Scientist: One phenylalanine on a strand of our target, an HTH LytTR-type domain-containing protein, is surrounded by side chains from both a strand and a helix of our minibinder.

The target is: MKVTLKYDKRLARDEIGLTAREKNMAVNRIADFAIKEVFRLVAQKDGEQVLVELADVQQIYATNKKVYCFANKQEYLLKERLYQLLERLPNSFVQISRSEIIQLRYVERFIFTRNGIIEIIFKDGQKTSVSRRYFQKIKGALYHA

The starting binder is: MSIRINDDGDIIFDFSGDPDVEAQAEMLAMVLEMWEEYLEALDAEDEEEDDDDDDDDDRRRRR

Structure prediction before any mutation:
Amino acid sequence: MKVTLKYDKRLARDEIGLTAREKNMAVNRIADFAIKEVFRLVAQKDGEQVLVELADVQQIYATNKKVYCFANKQEYLLKERLYQLLERLPNSFVQISRSEIIQLRYVERFIFTRNGIIEIIFKDGQKTSVSRRYFQKIKGALYHA
Amino acid sequence: MSIRINDDGDIIFDFSGDPDVEAQAEMLAMVLEMWEEYLEALDAEDEEEDDDDDDDDDRRRRR
Repeated sequence: MKVTLKYDKRLARDEIGLTAREKNMAVNRIADFAIKEVFRLVAQKDGEQVLVELADVQQIYATNKKVYCFANKQEYLLKERLYQLLERLPNSFVQISRSEIIQLRYVERFIFTRNGIIEIIFKDGQKTSVSRRYFQKIKGALYHA
Repeated sequence: MSIRINDDGDIIFDFSGDPDVEAQAEMLAMVLEMWEEYLEALDAEDEEEDDDDDDDDDRRRRR
């Protein structure tokens, strides 16, 4: 099997296209591998490298000059900067402040207060809030989800 | 999914079950827009009450 790599700026930032003449076992294995690599984060826990499935990630946040994700009720250290992650995260992730990104599937409720604050409560009971500068960005993300 | 207003006047958008991101996202965006309009109405009311007296800053809280 011969592989040719082409770059096409018409594809979305988080999109990879695979084109083959016909279905076969080798093509399916390549597609499955690509899907798995796109949907995982390389993280560290207790000094060891760990792979975290994006589907398991509730939040990604920056604090004390480090970036973490919260997944499977645990915190993992990430190597990438927040803006690098934003370039490749799927549309189910929404930036809610300069320092925090959330995944919508883990949100139980949004509370829009009369004080001008948007509060988010996750299904596990944790809370966070949306920074005012991100209200328009959130609206844009929600319409393009 | 449900939308309600609590005793404090907060709008609560509650996801039930697994969210359908596309369908819920559009409704959430509409709730956000309604809420922003509500806040603008409240700000206009407060500005009318305070408009005459100590207005020495150039805040442009326009919509």

Colleague: All structures and binding outcomes here are computed, not measured.

Scientist: Binder F13 pairs its backbone with target F110. What does F13Y do?

Colleague: Computed binding stays about level, so the start remains the parent sequence, the design each mutation builds on. Tyrosine keeps the pairing and rests against F110, without evident benefit.

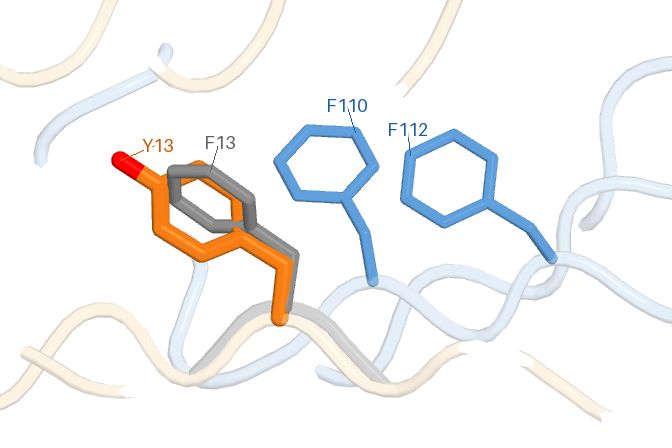
F13Y near target F110 and F112, with the old side chain gray, the new one orange and target residues blue. Throughout, dashed lines are the polar contacts of just the one model drawn; the text follows the consensus of the predictions, so the two can differ.

Scientist: On the binder's helix, L32 lies against target F112 and K139. How about L32D?

Colleague: It is less likely to bind, by the model, which cannot place the binder reliably. Burying a charge beside F112 is probably costly.

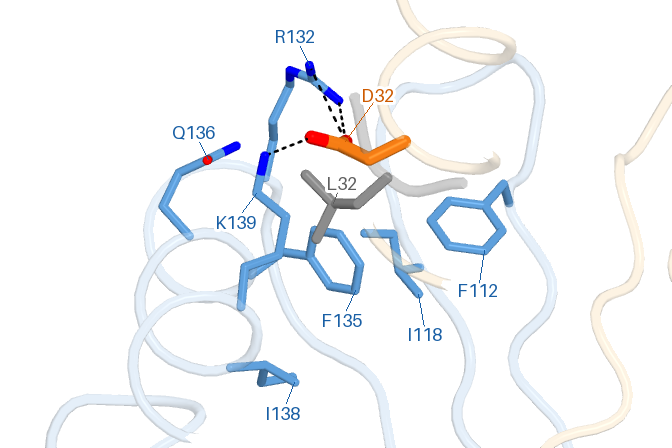
L32D with target F112, F135 and K139.

Scientist: And F15M? That binder loop residue touches target E108 and F110, and pairs backbones with E108.

Colleague: Predicted binding hardly moves. Methionine keeps the backbone bond and meets target V107 and F110, so a ring seems optional.

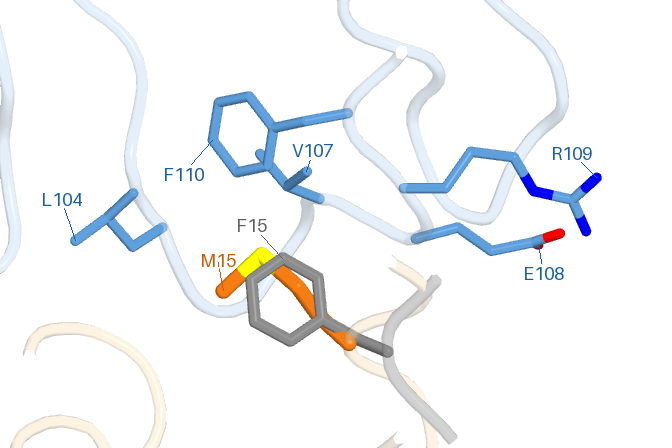
F15M beside target V107, E108 and F110.

Scientist: What about L32M, at the leucine touching target F112 and K139?

Colleague: Computed binding goes up sharply, and this becomes the parent sequence. Methionine keeps both contacts and adds target I118, F135 and I138. Its longer, flexible chain probably reaches deeper into that hydrophobic pocket.

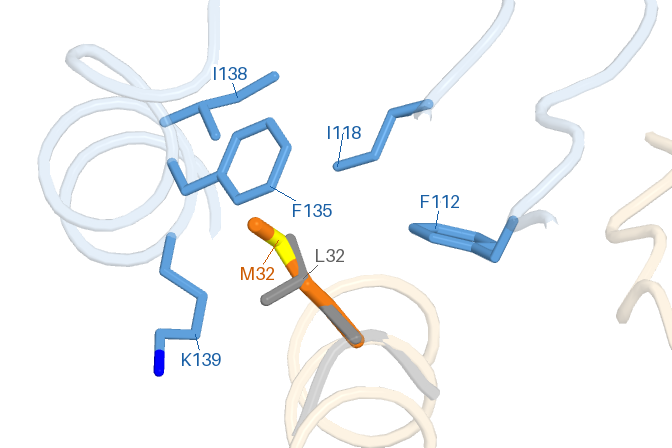
L32M among target F112, I118, F135, I138 and K139.

Scientist: A helical turn away, binder A29 meets target L142 and Y143. What happens with A29L?

Colleague: Modelled binding goes down. Leucine also reaches target K139, but the binder shifts and its M32 loses target I118. The extra bulk may pry the helix out of position.

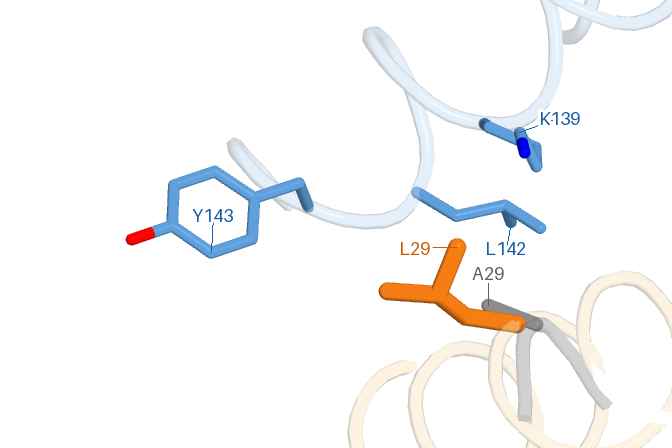
A29L with target K139, L142 and Y143.

Scientist: Binder E33 leans on target K139 and Y143, hydrogen-bonding to the latter. And E33N?

Colleague: The model makes it less likely to bind. Asparagine hydrogen-bonds to both but no longer lies against them, perhaps because it is too short.

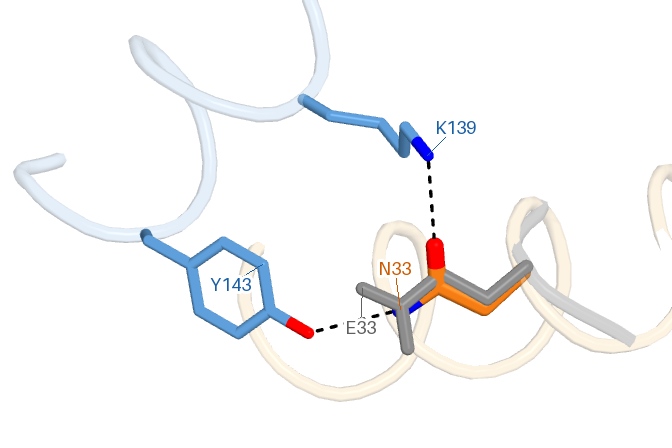
E33N beside target K139 and Y143.

Scientist: In the binder's strand, I11 holds target F112 through both backbone and side chain. What of I11Q?

Colleague: Computed binding falls steeply, and no dependable arrangement of the complex emerges. A polar amide is presumably poor cover for that aromatic ring.

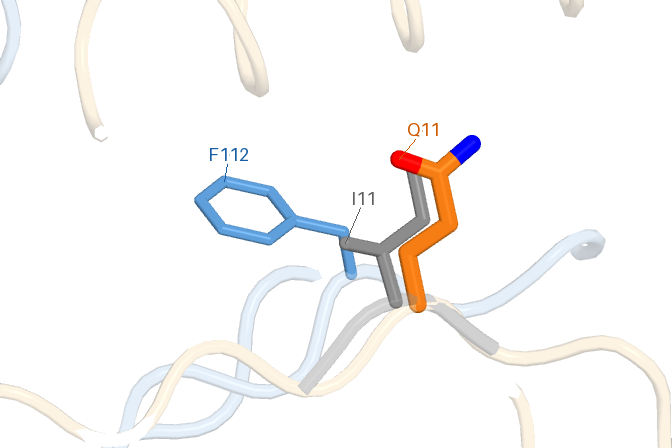
I11Q with target F112.

Scientist: Binder V31 touches the same F112 from the helix. How does V31I fare?

Colleague: It is far less likely to bind, by the model. Isoleucine still meets F112, but helix contacts with target L104, L142 and K139 drop out. Even one added carbon may crowd this spot.

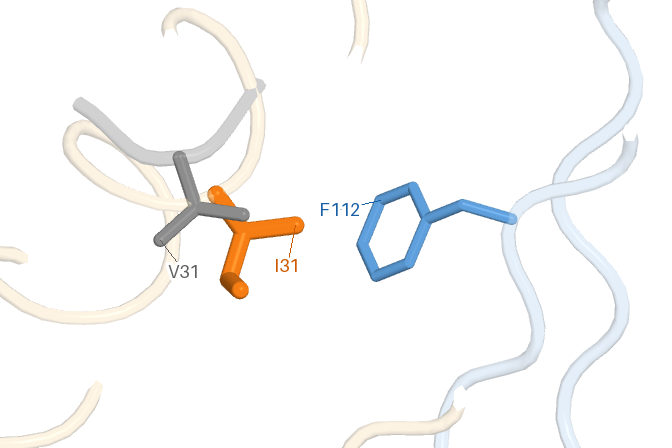
V31I beside target F112.

Scientist: What about D10Y? Binder D10 rests on target I111 and T113 and hydrogen-bonds to the backbone of R114.

Colleague: Predicted binding goes down a long way. Tyrosine touches all three but gives up the hydrogen bond, which may help secure the strand.

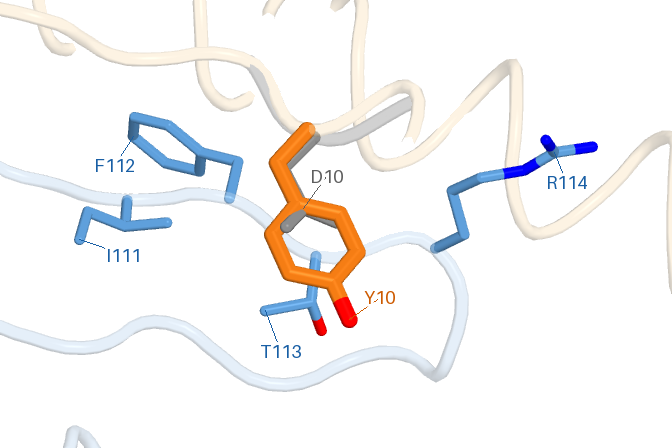
D10Y near target I111, T113 and R114.

Scientist: And A29I, at the alanine facing target L142 and Y143?

Colleague: That lowers computed binding. Both contacts survive, but as with leucine, the binder moves and its M32 parts from target I118. Space here looks limited.

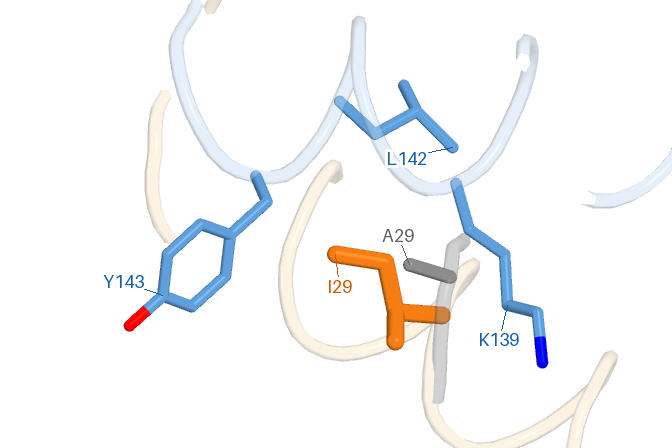
A29I with target K139, L142 and Y143.

Scientist: How about D10N, replacing the aspartate on target I111, T113 and the R114 backbone?

Colleague: It is about as likely to bind, by the model. Asparagine loses I111 but keeps T113 and the hydrogen bond, suggesting that this bond matters more than the charge.

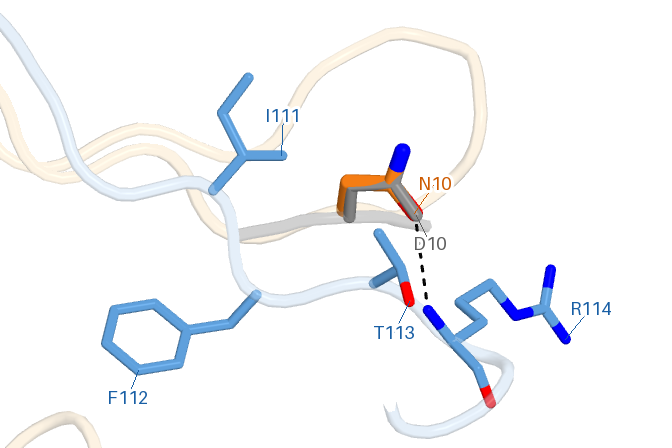
D10N near target I111, T113 and R114.

Scientist: Binder D20 sits in a loop with no lasting target contact. What does D20E do?

Colleague: Computed binding goes down. Glutamate finds no steady partner either, while binder V21 loses target L104 and binder M32 loses target I118. The local contacts don't explain why.

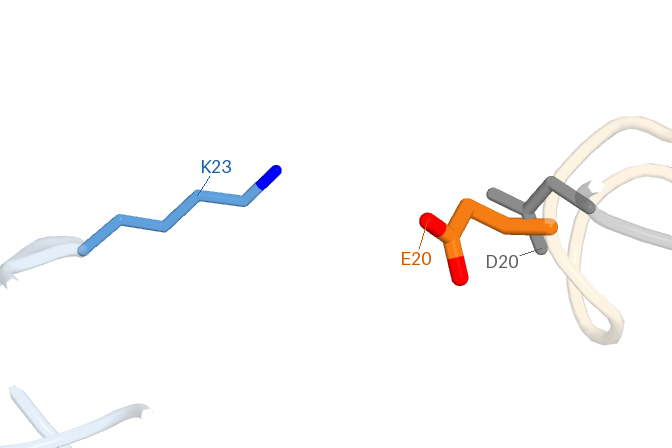
D20E with target K23.

Scientist: G9, in the binder's strand, only grazes target R114. And G9L?

Colleague: Binding becomes far less likely in the model. Leucine also just brushes R114, so contacts offer little explanation. The backbone may need glycine's freedom here.

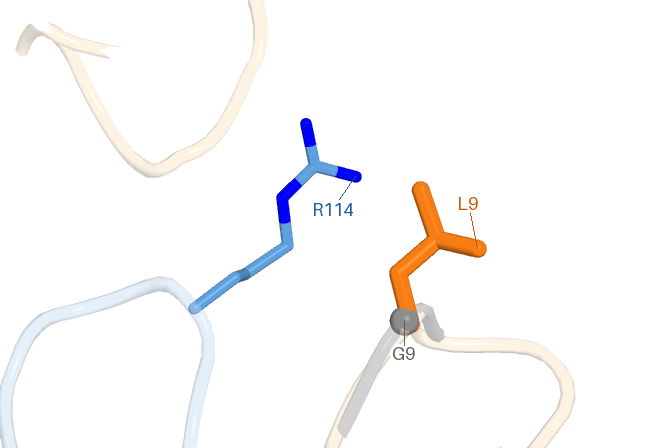
G9L near target R114.

Scientist: Further along that strand, I12 lies on target I111. How does the I12Y trial go?

Colleague: Modelled binding is essentially unchanged, and the parent sequence still carries only L32M. Tyrosine touches target R109 and I111, so this side of the strand apparently has room.

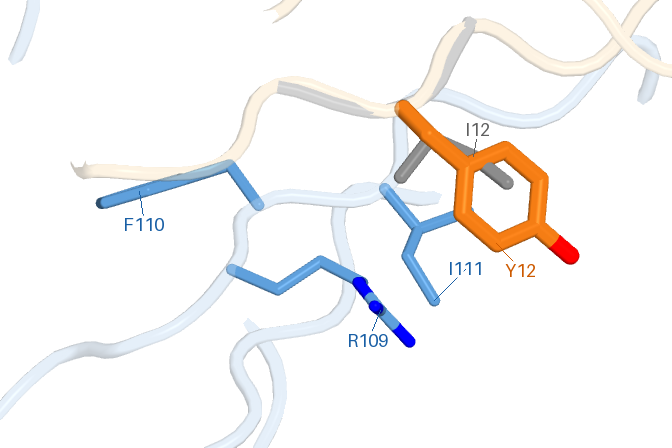
I12Y beside target R109, F110 and I111.

Scientist: What about F13L, where the binder pairs backbones with target F110?

Colleague: Computed binding goes up, and F13L joins L32M in the parent sequence. Leucine keeps the pairing and nestles against F110. Binder Q24 now touches target L104 and bonds to its backbone, binder V21 moves from L104 to target S92, and binder A25 leaves target L142. Tyrosine also reached F110 without benefit, so leucine's smaller size may be letting the helix settle differently.

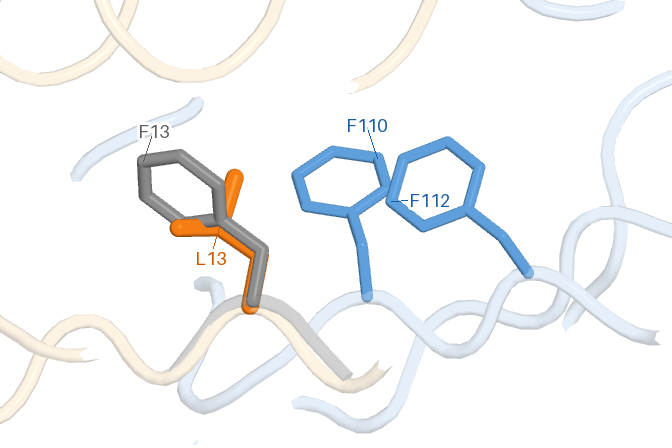
F13L with target F110 and F112.

Scientist: And L13K, replacing that leucine against target F110?

Colleague: Predicted binding drops heavily. The backbone bond stays, but the side chain leaves F110, binder I11 stops covering target F112, and binder Q24 loses target L104. A charge probably disrupts this nonpolar cluster.

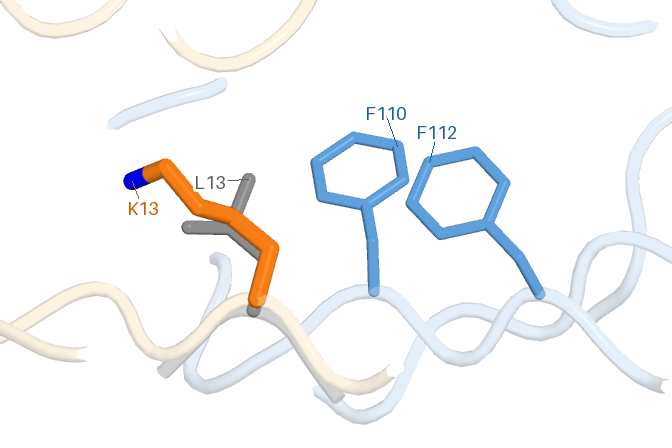
L13K with target F110 and F112.

Scientist: Binder E33 now has a salt bridge to target K139 and a hydrogen bond to Y143. What does E33Q do?

Colleague: Computed binding holds roughly steady, so E33 stays. Glutamine hydrogen-bonds to K139 alone. Set beside asparagine in the earlier parent sequence, this suggests length counts for more than charge.

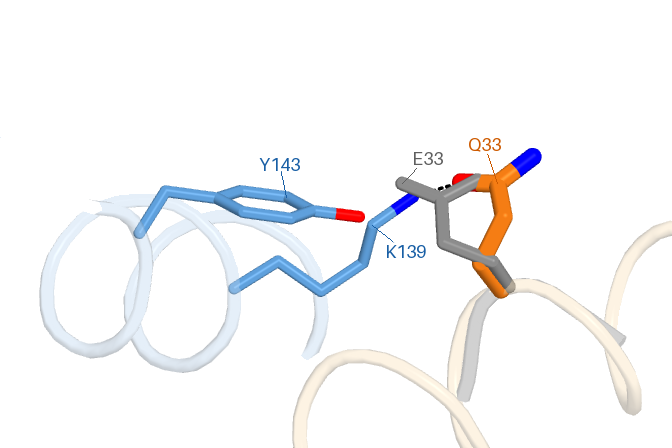
E33Q beside target K139 and Y143.

Scientist: How about I11A, at the isoleucine that pairs with and covers target F112?

Colleague: By the model, it is much less likely to bind. Alanine keeps both interactions, though helix contacts with target I117, K139 and R114 give way to others with T113 and R132. A lone methyl probably buries too little of the ring.

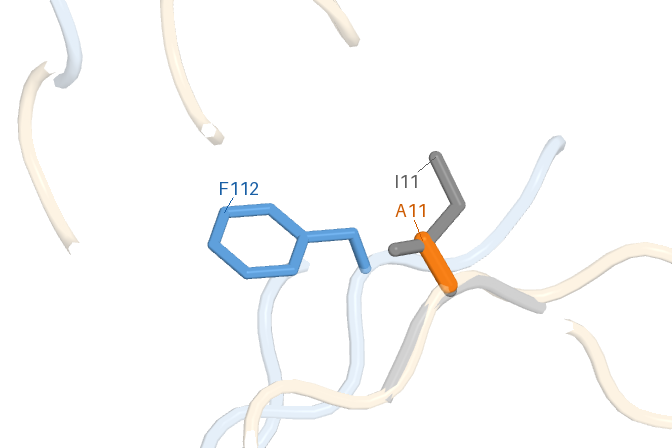
I11A with target F112.

Scientist: Binder F15 now sits on target V107 and F110, still paired with E108. And F15I?

Colleague: Computed binding goes down sharply. Isoleucine keeps those contacts, but binder Q24 loses target L104. Since methionine was tolerated in the starting design, branching next to the backbone may be the trouble.

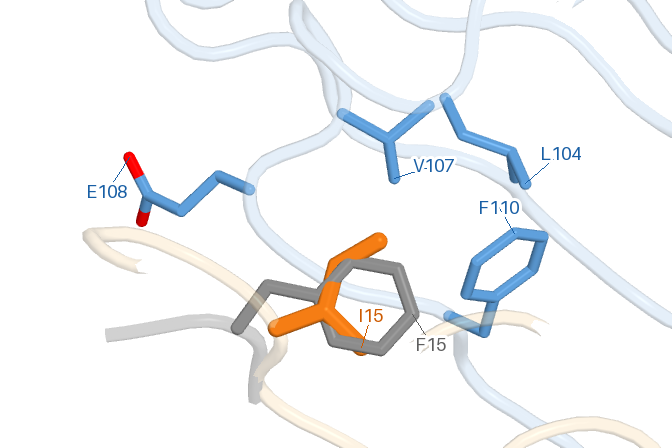
F15I among target L104, V107, E108 and F110.

Scientist: Which design comes out best overall?

Colleague: F13L+L32M, which is far more likely to bind than the start, by the model, and has a confidently predicted interface.

Its sequence is: MSIRINDDGDIILDFSGDPDVEAQAEMLAMVMEMWEEYLEALDAEDEEEDDDDDDDDDRRRRR

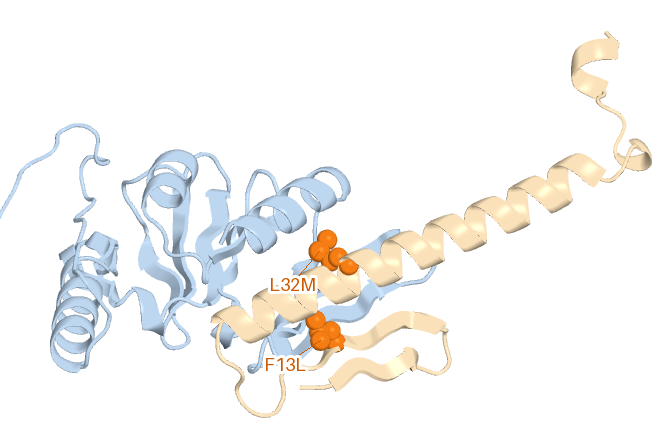
The final complex, with the target pale blue, the binder pale orange and the changed side chains, L13 and M32, as orange spheres.

Scientist: So what does this target want from a binder?

Colleague: The predictions favor backbone pairing with target E108, F110 and F112, plus a helix covering the neighboring hydrophobic surface. Along the binder's strand and following loop, they favor glycine at 9, a small hydrogen-bonding residue at 10, a substantial hydrophobe like isoleucine at 11, leucine at 13, and phenylalanine or methionine at 15. On the helix, they favor methionine at 32 for the pocket beside target F112, compact A29 and V31, and glutamate or glutamine at 33. Binder L28 and W35 also enclose F112, and binder E36 forms a salt bridge with target K139, though no trial tests them.

The predictions argue against aspartate at 32, lysine at 13, a polar or tiny side chain at 11, added bulk at 9, 10, 29 or 31, branching near the backbone at 15, lengthening D20 and shortening E33.